The target was carbon monoxide dehydrogenase from an unclassified Acidobacteriota bacterium, possibly a single domain of it: MNLSGTYQLKIPRQQVWEALNDPEVLRQCTPGCKEMRPTGDDSYDVLMEVGVGSVKGRYTGKIQISDRVPGEQYKLAVTGKGSAGFVNAEGLIQLIEEGDETRIEYSGQAHVGGPVAGVGQRIMEGAAKFIVGQFFKGVEAAVLQAPEDSESGLA

Starting nanobody binder, numbered sequentially: QVQLQESGGGLVQAGGSLRLSCAASGGTSGIFLMAWFRQAPGKAREFAAGILVIDDITDYEDSVKGRFTISRDNAKNTMYLQMNSLKPEDTAVYYCAAQRYYRDVASNGPGFDEYWGKGTQVTVSS

Modelled complex:
């Protein structure tokens, strides 16, 4: 499955970069993610909990970030595995500065197996694009709503 | 919680038609995907047709393309499956399924829920 698109964030590029490299922001914005534990400078183990009908499932996975160009781009590799299936994805994430805003361009491939892969290709691609959009919308909201705890009362 | 209720199943002769309905109720905000799955005797549950709520993109299993049409009535939170030119091999229990995206800013962050109906029997006699 090829997955590509763009998303516009009303946030300066440096702030988007910092948010996308913050494991707590990633954990908060990734649906179903319960834990995101660093296993190196550029890698994480993840624990996901996903409800399926009357049964919740636990999934474990790994996230690997590579080929960073600070503030501009990085490569992402994700693997996940559980009783209901698997996912393997890789892609390039690019941040393009547009005044005080940031345009995200992403491109990559994903392979999904198990019961969830039973839906058709068009539906799978559409659902994946929706989920990616919700992730970036969550990142934007988290940055815009976050209090500046490191500031000494000066805005 | 989302609740899904199928209706419209029954017995029909080959070549006939049926229209299935799936009414969604409860916390339906955030449903982004609805689908019909079917389970024939002795077989695994398989995808038949699906629809994305946002843009009404549809997809179908190859054996039902051209005979089945999925549609939605957004005002009623109801999905339909129009089944024409039915064949004995279409005999199955048909299940409605929905996926909902949610964002819970109070406690646990965003997530997905998946919901299934109890199913409705479709029997196609020769």

All structures and binding changes here were computed, and none was measured.

The first mutant, Y101F with N108G, was a tighter predicted binder than the starting design. In the binder's CDR3, Phe101 lay against target Pro31, Phe130 and Gln134 as Tyr101 had, suggesting that this largely nonpolar patch had no need of the hydroxyl. Gly108 gave up Asn108's faint contact with target Lys34. Either substitution could have helped, and this mutant became the parent.

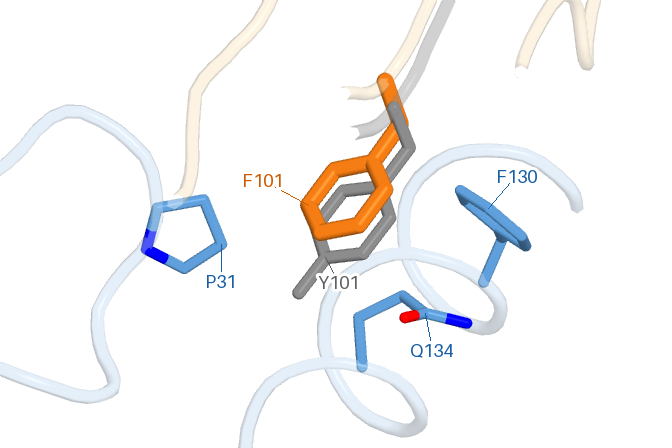
Y101F beside target Pro31, Phe130 and Gln134, with the old side chain gray, the new one orange and target residues blue. Here and below, any dashes link polar atoms that lie close in one sampled model; some don't hold up in repeat predictions, and the text doesn't count them.

According to the prediction, the R103K and D113E mutant bound worse than the parent. In CDR3, Arg103 had hydrogen-bonded to target Gln134, including its backbone, whereas the shorter lysine only grazed it. Glu113 added target Gly51 to Asp113's contact with Val52. Both charges were conserved, so the loss may reflect arginine's greater reach and hydrogen-bonding capacity.

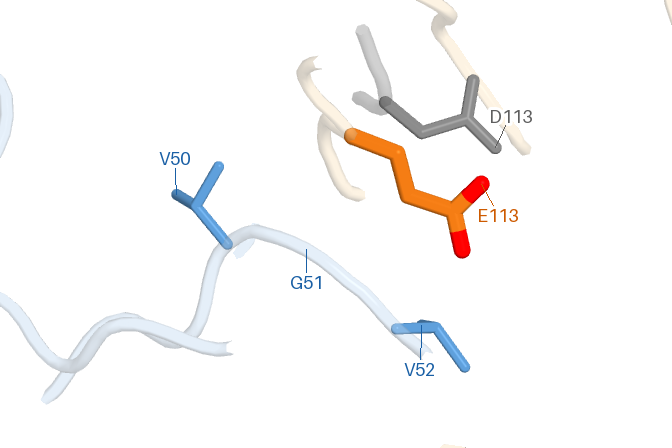
D113E beside target Val50, Gly51 and Val52.

For F32I with I54L, predicted binding worsened. Phe32 in CDR1 had covered target Ala127 and Phe130 on a helix, but the smaller isoleucine reached only Phe130. In CDR2, Leu54 kept Ile54's contact with that same residue. Losing the broad ring may have cost more than a new contact between binder Leu52 and target Ile123 returned.

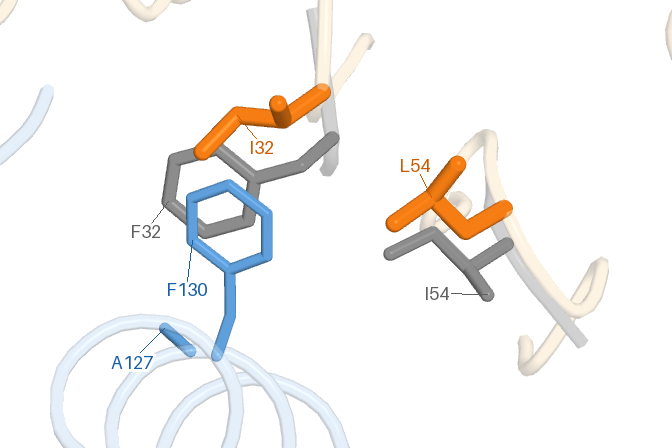
F32I and I54L beside target Ala127 and Phe130.

Together, G109K and F112L in CDR3 increased predicted affinity. Gly109 had made no lasting contact, while Lys109 rested on target Gln28 and hydrogen-bonded to the backbones of Arg27 and Cys33, despite Arg27's nearby positive charge. Leu112 retained Phe112's contacts with target Pro31 and Ile131 and its backbone bond to Gly51, and added Val50. Binder Phe32 also reached target Ile131. Both new side chains plausibly contributed, and both were carried forward.

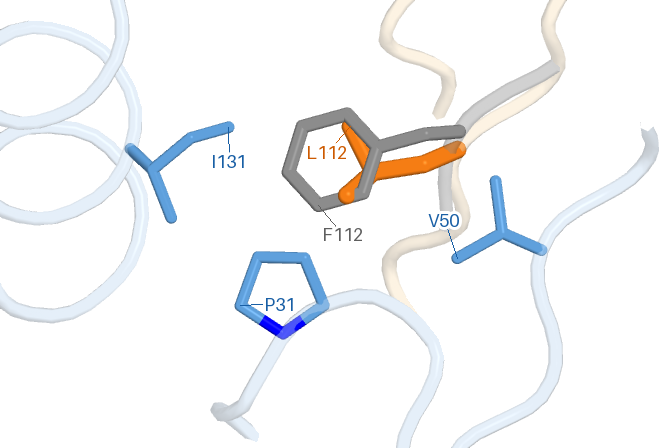
F112L among target Pro31, Val50 and Ile131.

With F32V and P110I introduced, the prediction was severe impairment. In the parent, Phe32 had spanned target Ala127, Phe130 and Ile131, and Pro110 in CDR3 had nestled against Cys29 and Pro31 with a backbone bond to Gly32. The mutant could not be placed reliably on the target, so its contacts were unknown. Losing the aromatic ring, proline's rigidity or both could have been responsible.

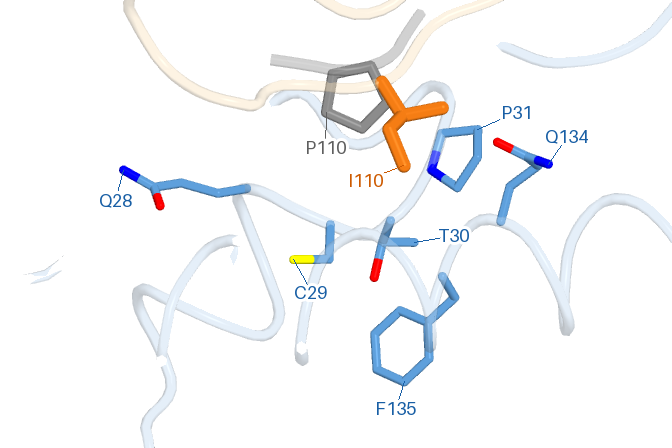
P110I with target Gln28 through Pro31, Gln134 and Phe135.

S107T with E114F in CDR3 was about neutral for predicted binding, and the parent was kept. Thr107 lost the hydrogen bond that Ser107's backbone had made to target Gln28. Glu114 had paired backbone to backbone with target Gly51 and Gly53, whereas Phe114 only brushed Gly51, Val52 and Val55. The contacts did not explain why these losses cost so little.

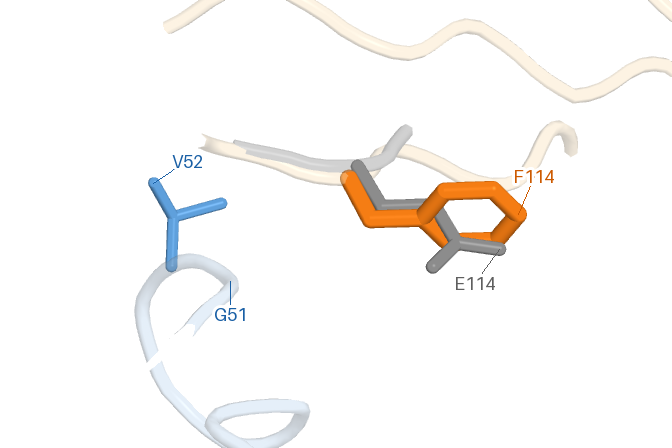
E114F beside target Gly51 and Val52.

The next mutant, G108V with E114R, was a far looser predicted binder than the parent. Val108 skimmed target Gln28 just as Gly108 had. Arg114 kept the backbone bond to target Gly53 but lost the one to Gly51. Since Phe114 had lost both harmlessly, that seemed an insufficient explanation. The charge reversal, or a branched residue restricting CDR3 at position 108, may have mattered more.

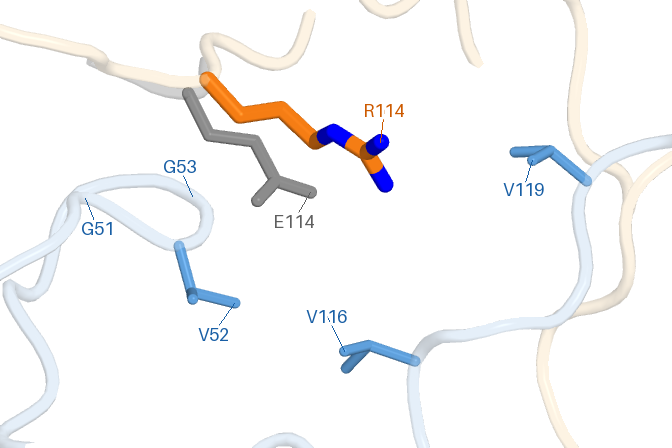
E114R with target Gly51, Val52, Gly53, Val116 and Val119.

The Q99L and E114L mutant was predicted to bind better than the parent. Leu114 preserved both of Glu114's backbone bonds and added a hydrophobic contact with target Val52, although binder Arg103 lost a bond to target Gln134. Leucine may have suited this nonpolar strand by covering it without disturbing the pairing. Position 99 in CDR3 stayed off the target, but an indirect effect remained possible. This mutant became the parent.

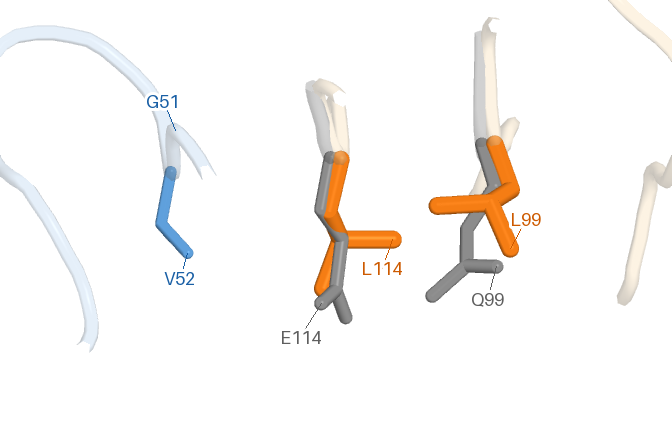
E114L and Q99L, shown with target Gly51 and Val52.

For T58W with L112I, predicted binding held about steady, and neither was adopted. Position 58 in CDR2 bonded to target Arg122 through its backbone, which tryptophan did as readily as threonine. Ile112 traded Leu112's contact with target Val50 for Ile131, keeping Pro31 and the bond to Gly51. Small gains and losses elsewhere may have cancelled.

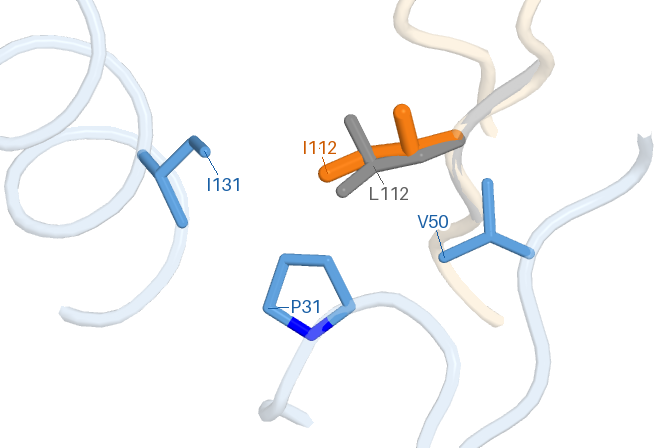
L112I among target Pro31, Val50 and Ile131.

L52M and D59Y in CDR2 sharply decreased predicted affinity. Met52 touched target Gly126 as Leu52 had. Asp59, however, had hydrogen-bonded to the backbones of target Gln121 and Arg122 at the start of a helix, where exposed amide groups favor a carboxylate. Tyr59 still touched Arg122 and Ile123 but lost those bonds and the Gly120 contact. Binder Ile57 and Thr58 also let go of Arg122, suggesting that the aspartate had anchored its neighbors.

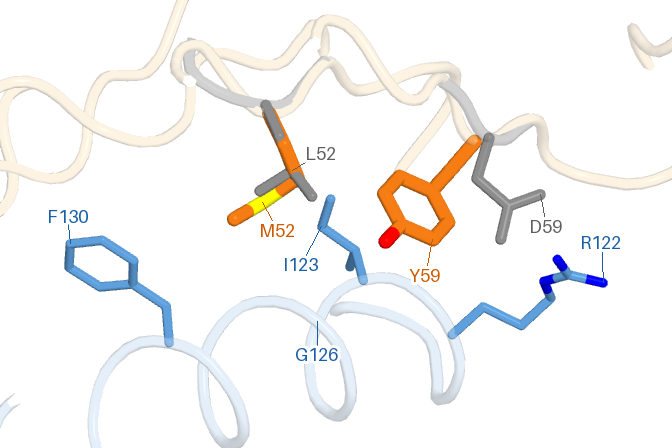
D59Y and L52M with target Arg122, Ile123, Gly126 and Phe130, the old binder overlaid on the new pose.

With V105P and L112I introduced, the prediction was essentially no change, and the parent stayed. Neither valine nor proline at CDR3 position 105 engaged the target consistently. Ile112 again exchanged target Val50 for Ile131, while binder Phe32 lost Ile131 and Arg103 regained a bond to target Gln134. The site appeared to accept either aliphatic isomer.

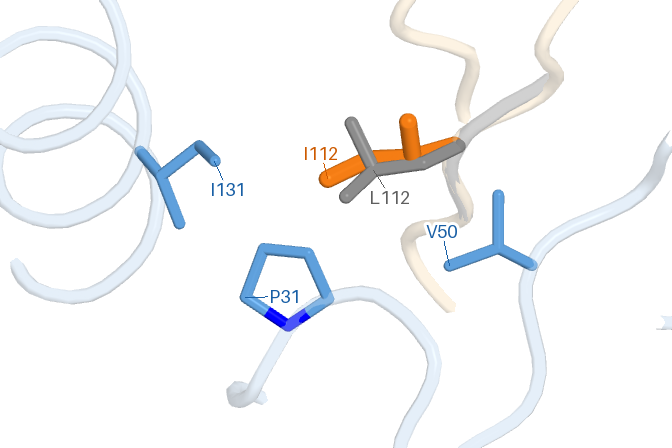
L112I beside target Pro31, Val50 and Ile131.

T28I with D59I was a large loss for predicted binding. Position 28 in CDR1 remained clear of the target. Ile59 lay against target Arg122 and Ile123 but could not accept Asp59's hydrogen bonds, and binder Ile57 and Thr58 again released Arg122. New contacts from framework Phe37 and Phe47, to target Val119 and Ile123 respectively, apparently could not replace the polar anchor.

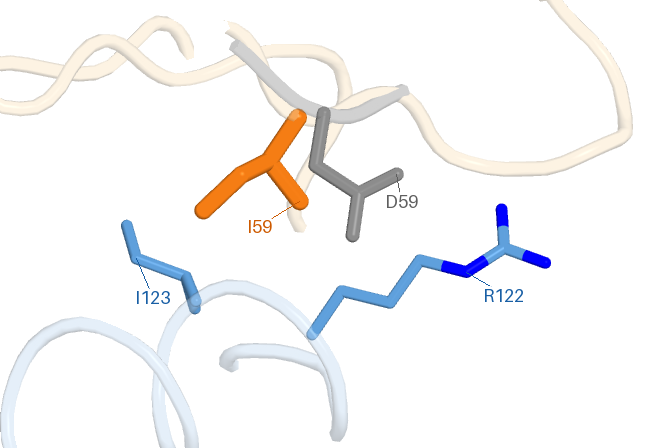
D59I with target Arg122 and Ile123, the old binder overlaid on the new pose.

The mutant carrying G27P and L52F was a looser predicted binder than the parent. Position 27 in CDR1 had no regular contact either way. Phe52 extended Leu52's contact with target Gly126 to Ile123 and Ala127, so lost contacts did not explain the result. The ring may have crowded the helix, or proline may have strained CDR1.

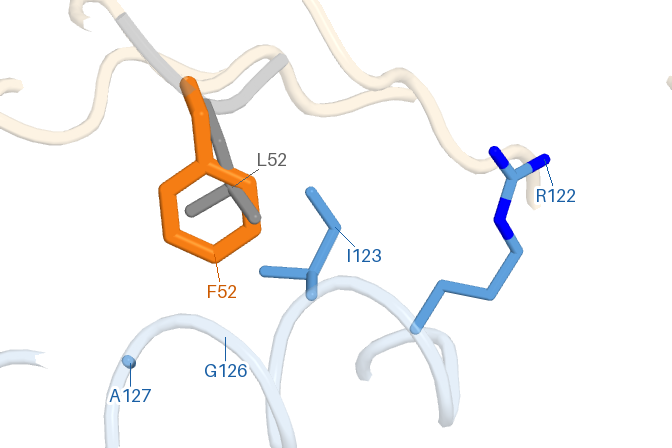
L52F beside target Arg122, Ile123, Gly126 and Ala127.

By the prediction, the D59S and R103M mutant bound far worse than the parent. Ser59 touched target Ile123 and found a hydrogen bond to the Val119 backbone, but lost Asp59's bonds to Gln121 and Arg122. Binder Thr58's bond to Arg122 went too. Met103 left target Gln134, whose backbone Arg103 had held. Polar anchors at separate sites were thus removed together, and their shares could not be separated.

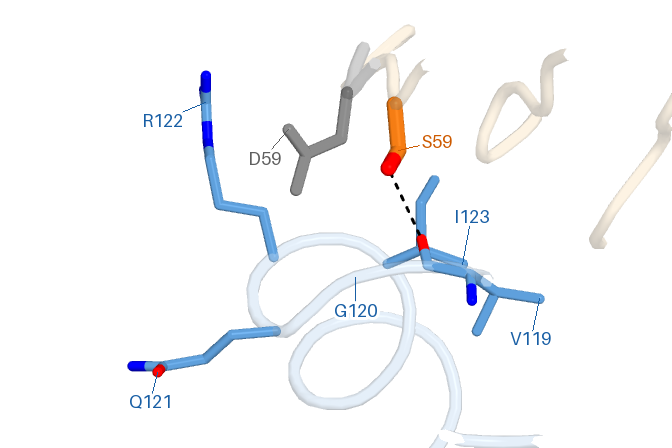
D59S beside target Val119 through Ile123.

For F32L with P110F, predicted binding worsened greatly. Leu32 touched the same target residues as Phe32, and Phe110 kept Pro110's contacts while adding target Gln134 and Gly138. Nearby, however, binder Arg103 lost its bond to the Gln134 backbone and Leu112 lost target Val50. A bulkier, less rigid residue at 110 may have displaced CDR3, though leucine may also have been a poorer partner for target Phe130.

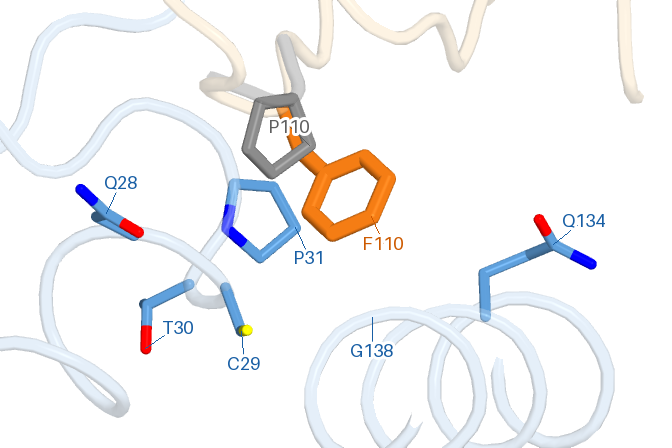
P110F with target Gln28 through Pro31, Gln134 and Gly138.

T28I and L52K decreased predicted affinity. Ile28 again stayed off the target, and Lys52 touched target Gly126 as Leu52 had. Binder Leu33 gained target Ala127, while Phe32 lost Ile131. These small shifts explained little, but a charge beside this nonpolar helix face may have been costly.

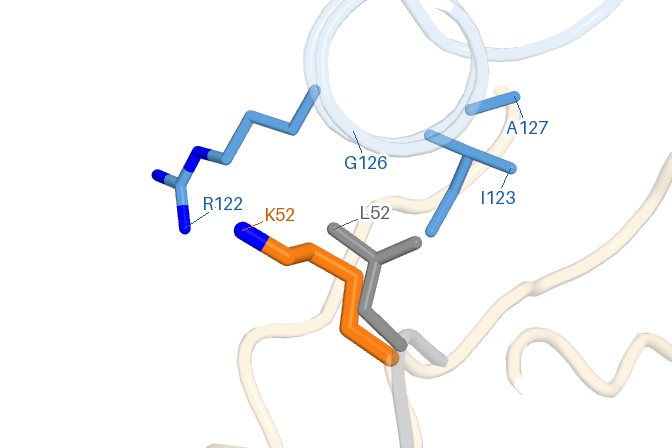
L52K beside target Arg122, Ile123, Gly126 and Ala127.

The best design carried Q99L, Y101F, N108G, G109K, F112L and E114L, all in CDR3. It had a confidently modelled interface and was predicted to bind far better than the starting nanobody.

Final sequence: QVQLQESGGGLVQAGGSLRLSCAASGGTSGIFLMAWFRQAPGKAREFAAGILVIDDITDYEDSVKGRFTISRDNAKNTMYLQMNSLKPEDTAVYYCAALRFYRDVASGKPGLDLYWGKGTQVTVSS

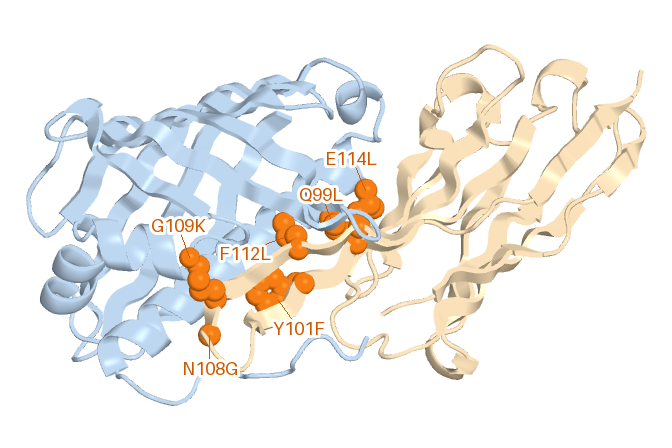
The final complex, with the target pale blue, the binder pale orange and side chains that differ from the start as orange spheres.

The predictions favored a binder with hydrophobic coverage held between polar anchors. The clearest anchor was binder Asp59, bonded to the target backbone at Gln121 and Arg122, since every mutant lacking it fared far worse. Arg103 appeared to serve similarly at target Gln134. Between them, binder Phe32 and Phe101 supplied aromatic surfaces around target Phe130, and Leu52 a modest nonpolar side chain at Gly126.

Along CDR3, the favored combination was flexible Gly108, Lys109 reaching the target backbone at Cys33, compact Pro110 against target Pro31, leucine or isoleucine at 112, and Leu114 pairing with the target backbone at Gly51 and Gly53. Binder positions 58 and 105 tolerated the replacements tried.

The predictions argued against replacing binder Asp59, Arg103 or Pro110, shrinking Phe32, placing methionine, phenylalanine or lysine at 52, and combining Val108 with Arg114. Because substitutions always came in pairs, each preference remains an inference, and touching more of the target did not by itself predict tighter binding.